Mutational analysis of a minibinder against an SRPBCC domain-containing protein

The target is an SRPBCC domain-containing protein from a Caldilineaceae bacterium.

Target sequence: MSNASQQMERLSDREFVIKRTFAAARPLVWQAWSECEHLQHWWAPTDWSMPICKMDFRVGGTWHYCMKGLMPDGTEMESWGLTVYQEIVAPERFVALDQFADAAGNVSAEMPKMLNTVTFTALDDQTQVTSLTEFASGADLETVIKMGMEEGVTQSWDKLAAHLAQIRP

Starting binder sequence: MDIENMTKKELKDLIFKLFMEILDNATKEMAKEPRFAFYMYNYAYTLSQGDDKDEEDLEELRKIVKTMAELLKKAKEKKKQ

The predicted pose of the binder on its target:
């Protein structure tokens, strides 16, 4: 389900913010961001899956996952991420460092790191999620924008909206 | 370019260079191609962390190079139009 209230804005040379209101109560939306059972349904872009998801959702814990998609010739490719949680104030916000990695959990020094602050604001029976992303440099932000970050996030957050619609009471 | 004799590191570095060239040549109509290029580079990074002599990994890396080269050629052709 598309959400016309989704807003995307560059806040500085190194900061980007995305806001969207989801039609689900905050406890459920919080769970959707903090549990592999939910993340495996929505995090990956359209036509990608998340066959491996290992999460220790606590300060100092990590989320190590594998996404799988197809190359143009129809063969599989994979992309690994490793997230470190720096702050968790349940169910209101968390701060996490998102990183690209390999299957062994080695973090790429060459790829951008993204410091995400995700805030969940209860609005009656709905939840506004605000994701603020800080990059190490303006060049990193420009690279990620050119890679289609806005479209990728929209695809994932549309999947989240559909997932929430299926599981809410 | 003769990719059959390149090491994993050389192939990964070439893939990164092609990725950056795709980003430099991408037009608004090509929003999907830069994203594919990004994921293929991330995949190449993963393959490069394994055994340097793994022939399946090397073959996969060479395929990624060829795919990236085709994407770059397409980007350059569209930019001329």
């Amino acid at each position: 389900m598309s959400n016309a209230s989704q807003q995307m804005e560059r806040l500085s040379d190194r900061e980007f913010v995305i806001k969207r209101t989801f039609a689900a109560a905050r406890p459920l939306v919080w769970q959707a961001w903090s549990e592999c059972e939910h993340l495996q349904h929505w995090w990956a872009p359209t036509d990608w899956s998340m066959p491996i998801c290992k999460m220790d959702f606590r300060v100092g814990g990590t989320w190590h996952y594998c996404m799988k998609g197809l190359m143009p010739d129809g063969t599989e490719m994979e992309s690994w991420g490793l997230t470190v949680y720096q702050e968790i104030v349940a169910p209101e916000r968390f701060v996490a460092l998102d990183q690209f990695a390999d299957a062994a959990g080695n973090v790429s020094a060459e790829m951008p790191k993204m410091l995400n602050t995700v805030t969940f604001t209860a609005l009656d029976d709905q939840t506004q999620v605000t994701s603020l992303t800080e990059f190490a440099s303006g060049a990193d932000l420009e690279t990620v924008i050119k890679m289609g970050m806005e479209e990728g996030v929209t695809q994932s957050w549309d999947k989240l909206a559909a997932h929430l619609a299926q599981i809410r009471p | 370019m003769d990719i059959e004799n390149m090491t994993k590191k050389e192939l990964k570095d070439l893939i990164f260079k092609l990725f950056m060239e795709i980003l430099d040549n991408a037009t608004k109509e090509m929003a999907k191609e830069p994203r594919f290029a990004f994921y293929m580079y991330n995949y190449a990074y993963t393959l490069s962390q394994g055994d340097d002599k793994d022939e399946e990994d090397l073959e996969e890396l060479r395929k990624i190079v060829k795919t990236m080269a085709e994407l770059l050629k397409k980007a350059k052709e569209k930019k001329k139009q």

All structures and binding changes reported here are computed predictions, not measurements.

The starting binder is the initial reference. The first variant carries T46->Y in helix 2, where the threonine grazes target E78, W80, A101 and D102. Binding-wise, the variant is predicted to be impaired. Y46 grazes only E78, and binder N42, Y45 and Q49 lose packing on target S79, A101 and D102, respectively. The ring may be too bulky for this stretch of helix to stay seated.

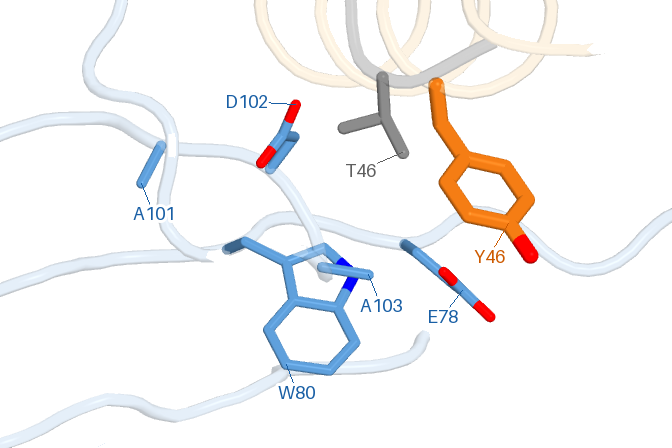
T46->Y near target E78, W80 and A101 to A103, with the old side chain gray, the new one orange and target residues blue. Each close-up shows one of several predicted models, with close polar atoms joined by dashes; some don't hold up in repeat predictions, and the text doesn't count them.

Y41->N replaces a helix 2 tyrosine that hydrogen-bonds to target E110 and packs on M111. Set against the reference, the variant is a far weaker predicted binder. No reliable bound structure emerges, but asparagine is plausibly too short to supply both interactions.

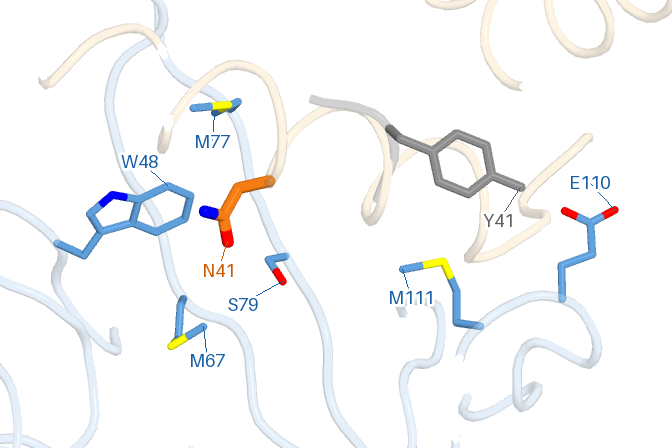
Y41->N overlaid on the reference pose, with target residues including E110 and M111.

The next variant combines F16->L in helix 1 with P34->A, R35->F and F38->L in helix 2. F16 has no stable contact, P34 grazes target K146 and M147, R35 forms a salt bridge with E151, and F38 packs on F100, M111 and M147. Given these mutations, the binder is expected to bind worse. L16 brushes target E110, A34 meets M147, L38 keeps the same partners, and F35 trades the salt bridge for packing on G148 and G152. Binder D24 gains a salt bridge with target K146, but Y45 and Q49 lose packing as they did with T46->Y. No single mutation can be blamed.

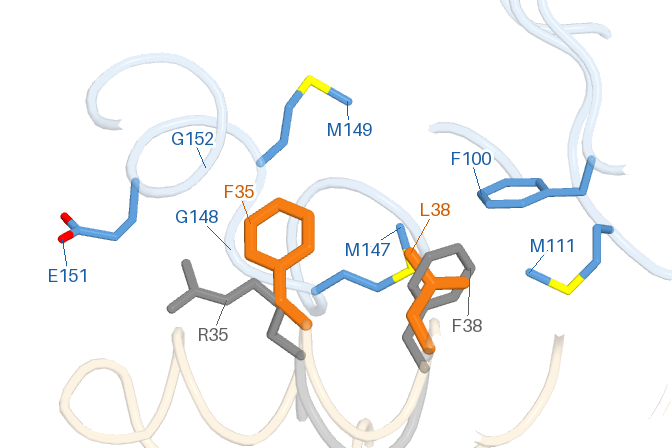
R35->F and F38->L near target F100, M111, M147, G148, E151 and G152.

F38->Y adds a hydroxyl to the ring lying against target F100, M111 and M147. Taken alone, this variant may well bind less tightly than the reference, by prediction. Y38 keeps the same partners, so the likely cost is placing a polar group on a hydrophobic patch.

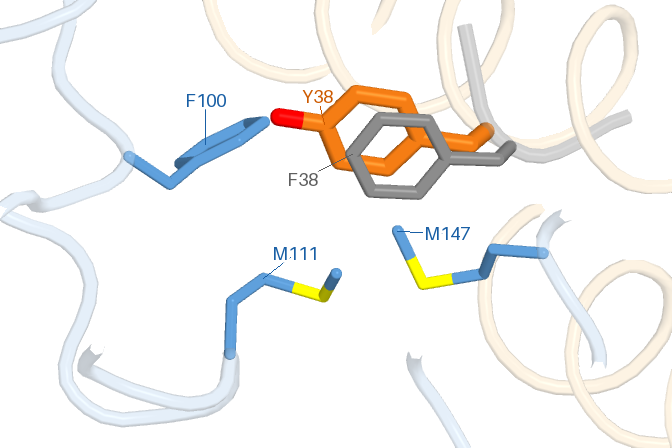
F38->Y against target F100, M111 and M147.

A31->P alters a helix 2 residue that only brushes target E151. The modelled variant probably binds about equally, and the reference stays. P31 makes the same marginal contact, although binder Y39 loses packing on target P45. Proline is often tolerated near the start of a helix, which may apply here.

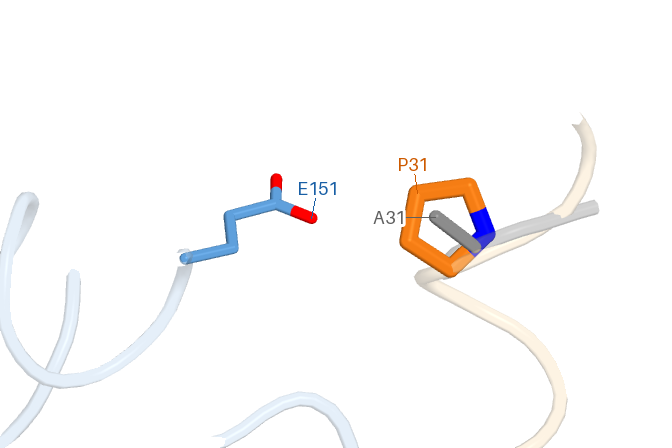
A31->P beside target E151.

T46->I replaces the threonine that grazes target E78, W80, A101 and D102. The calculations indicate that it disfavors complex formation. I46 no longer reaches D102, and binder N42, Y45 and Q49 lose the same packing as with T46->Y. A larger, hydrophobic side chain appears to suit this partly acidic surface poorly.

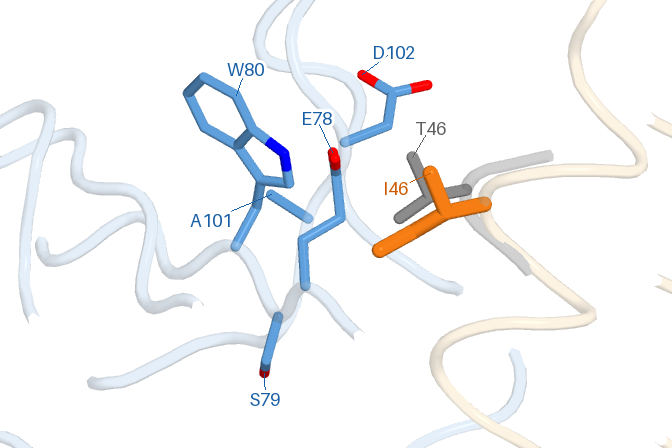
T46->I near target E78, S79, W80, A101 and D102.

Y45->F removes the hydroxyl from a helix 2 ring that packs on target A101, D102 and S108. Predicted binding is improved, and the variant becomes the reference. F45 keeps those partners and adds N106 and V107, suggesting that the plain ring settles more closely against this loop. The gain comes despite loss of the salt bridge between binder R35 and target E151.

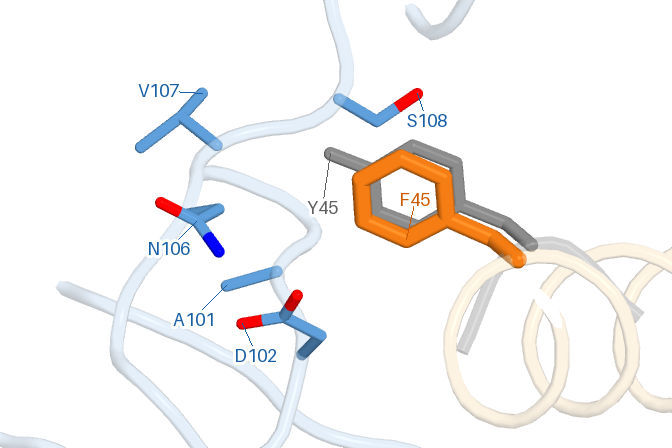
Y45->F against target A101, D102, N106, V107 and S108.

Y39->F makes the same substitution at a helix 2 residue packed on target P45, W48, M77 and S79. Against the reference, the variant is predicted to be an equivalent binder and is not kept. F39 retains all these partners, so the hydroxyl seems dispensable.

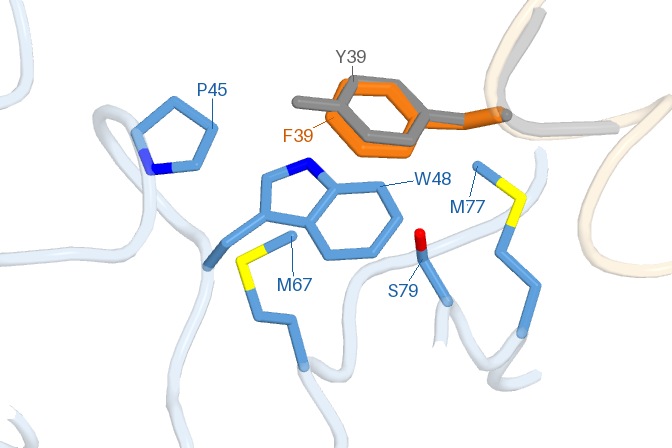
Y39->F among target P45, W48, M67, M77 and S79.

E60->K reverses the charge of a helix 3 residue that skims target T75 and E76. With this mutation, the binder is expected to bind no differently, and it is not adopted. K60 finds no stable partner despite the nearby glutamate, and binder K63 loses its packing on target D73 and hydrogen bond to T75. Position 60 is probably too peripheral to matter much.

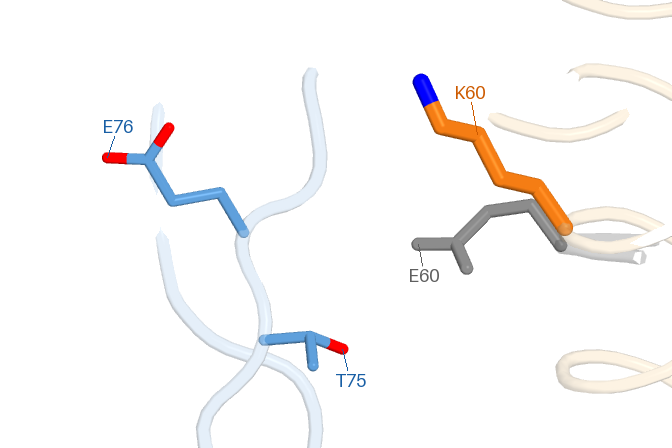
E60->K near target T75 and E76.

R35->H replaces an arginine that now only grazes target M147, G148, E151, G152 and Q155. The modelled variant may well bind as tightly as the reference, which stays. H35 lightly touches M147, G148 and G152. With the salt bridge already gone, there is presumably little to lose.

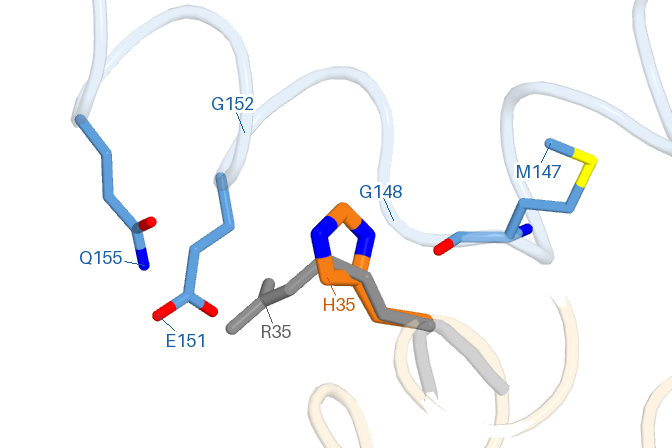
R35->H near target M147, G148, E151, G152 and Q155.

F19->Y, Y39->I, K63->V and I64->W together span all three helices. F19 packs on target M111 and M147, and Y39 on P45, W48, M77 and S79. K63 and I64 both touch target M71, and K63 also forms a salt bridge with D73 and a hydrogen bond with T75. The variant probably binds far worse, according to the prediction. It has no dependable bound structure, so the cause is unresolved. Losing the ring at 39, losing the charge at 63, or adding polarity at 19 or bulk at 64 could each contribute.

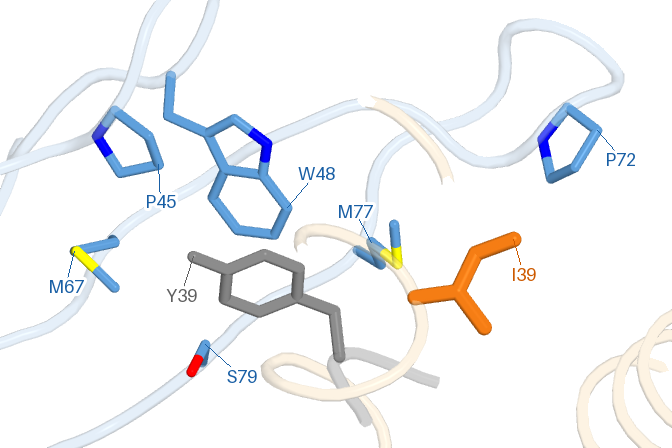
Y39->I overlaid on the reference pose, with target P45, W48, M67, P72, M77 and S79.

Another variant combines F16->L, P34->A, F45->Y and, in helix 3, M68->I. In the reference, F16 packs on target E110, P34 on M147 and F45 on A101, D102 and N106 to S108, while M68 has no stable contact. The calculations indicate that the set is neutral toward complex formation, and it is not kept. L16 retains E110, A34 loosens on M147, and I68 makes no lasting contact. Y45 loses packing on N106 and V107 but hydrogen-bonds to the V107 backbone. That bond or the other mutations may offset the expected cost of restoring tyrosine.

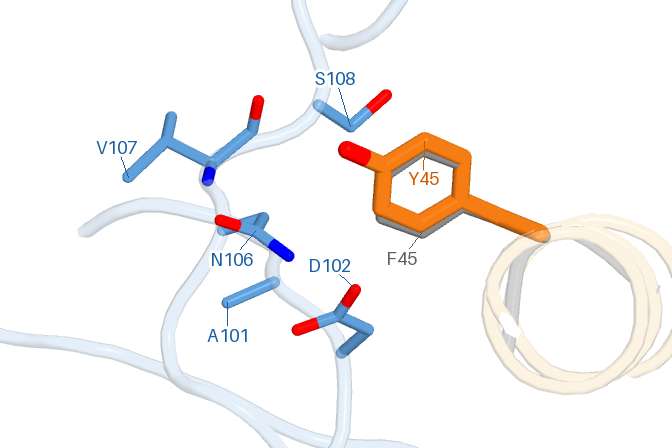
F45->Y against target A101, D102, N106, V107 and S108.

A31->S, R35->M and T46->N in helix 2 come with T67->H in helix 3. A31 now has no stable contact, R35 grazes the target around G148 and E151, T46 packs on D102, and T67 packs on P72. Binding-wise, the variant is predicted to be improved, and it becomes the reference. S31 has no firm partner, M35 packs on target G148 and E151, N46 adds a hydrogen bond to the A103 backbone, and H67 extends to D73. Any of these new contacts could help, but none is tested in isolation.

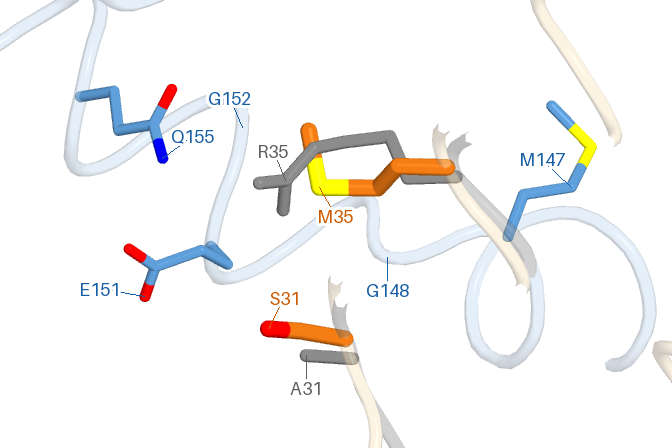
R35->M and A31->S near target M147, G148, E151, G152 and Q155.

N46->D puts a charge on the residue that packs on target D102 and hydrogen-bonds to the A103 backbone. The variant is an equivalent predicted binder, so N46 stays. D46 preserves both interactions despite lying near the like charges of target E78 and D102. A short polar shape may matter more here than charge.

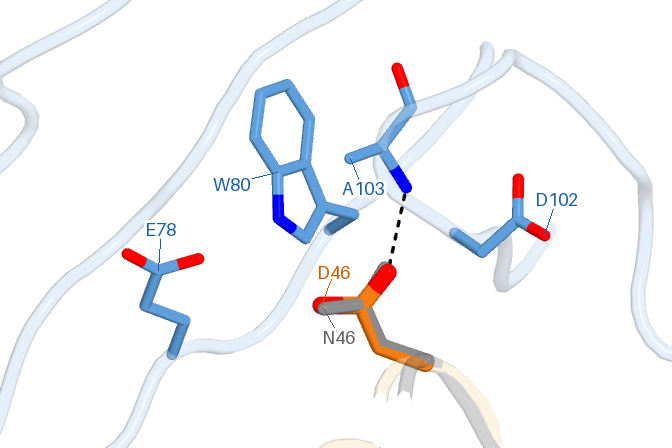
N46->D near target E78, W80, D102 and A103.

F38->Y is tried on this newer reference, where F38 still packs on target F100, M111 and M147. Given the mutation, the binder is expected to bind worse. Y38 keeps its partners, but binder F45 loses target V107, and K63 loses M71 and its bond to T75. The repeated result supports a poor fit for the hydroxyl.

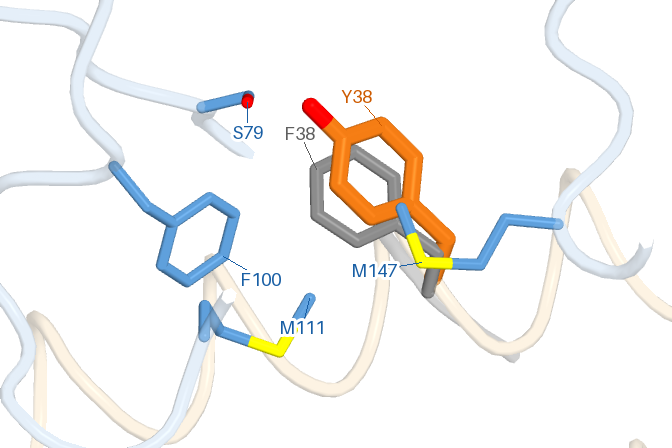
F38->Y with target S79, F100, M111 and M147.

The next variant carries D2->N near the N-terminus, M35->L, N46->Q and E60->I. D2 has no stable contact, M35 packs on target G148 and E151, N46 engages D102 and A103, and E60 skims M71 and E76. The modelled variant may well bind less tightly than the reference. L35 loses its packing, though its backbone hydrogen-bonds to that of target M147, while Q46 keeps the A103 bond and I60 only grazes M71. Binder F45 and K63 lose target V107 and M71, respectively. The lost packing may explain the result, but the mutations cannot be separated.

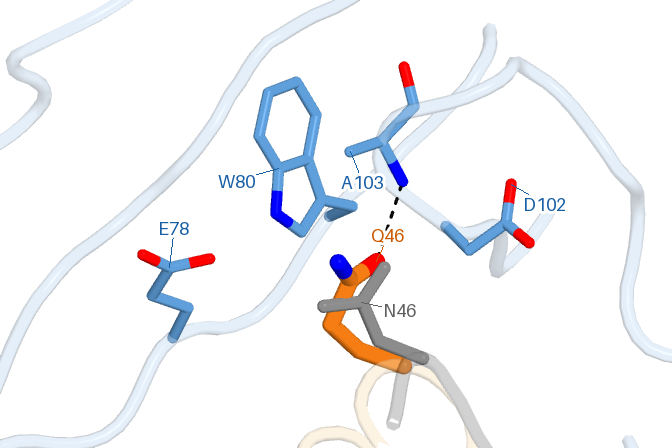
N46->Q near target E78, W80, D102 and A103.

F38->V shrinks the side chain lying on target F100, M111 and M147. By prediction, the variant probably binds better, and it becomes the reference. V38 gives up M111, but binder Y39 gains packing on target M67, and N42 packs on F100 and hydrogen-bonds to the A101 backbone. The smaller residue may let helix 2 sit closer.

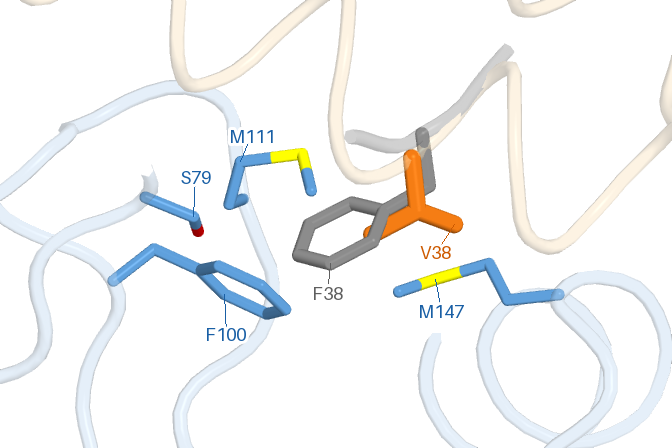
F38->V with target S79, F100, M111 and M147.

This variant is the best overall and is predicted, with a confidently modelled interface, to bind far better than the starting design. It carries A31->S, R35->M, F38->V, Y45->F, T46->N and T67->H.

Final binder sequence: MDIENMTKKELKDLIFKLFMEILDNATKEMSKEPMFAVYMYNYAFNLSQGDDKDEEDLEELRKIVKHMAELLKKAKEKKKQ

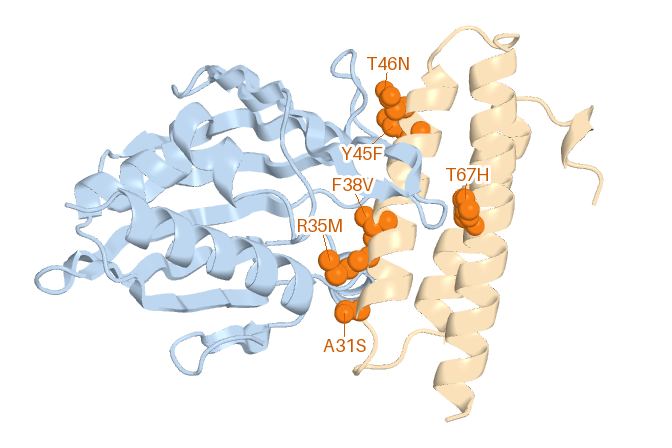
The final complex, with the target pale blue, the binder pale orange and side chains that differ from the start as orange spheres.

The predictions favor an interface carried by binder helix 2. Position 38 does best with a small hydrophobic valine against target F100 and M147, and 39 accepts either tyrosine or phenylalanine against W48 and M77. Y41 appears essential at target E110 and M111, and N42 hydrogen-bonds to S79 and the W80 and A101 backbones. Phenylalanine suits position 45 on the target loop around V107, while a short polar residue suits 46 beside D102 and A103. On the flanks, the best design keeps F19 and L23 on target M147, and K63 and H67 at D73, although none is tested alone. Positions 31 and 60 appear more permissive, and 35 need not be charged. The predictions disfavor tyrosine at 38, asparagine at 41, larger hydrophobic residues at 46, and changing 19, 39, 63 and 64 together as tried here.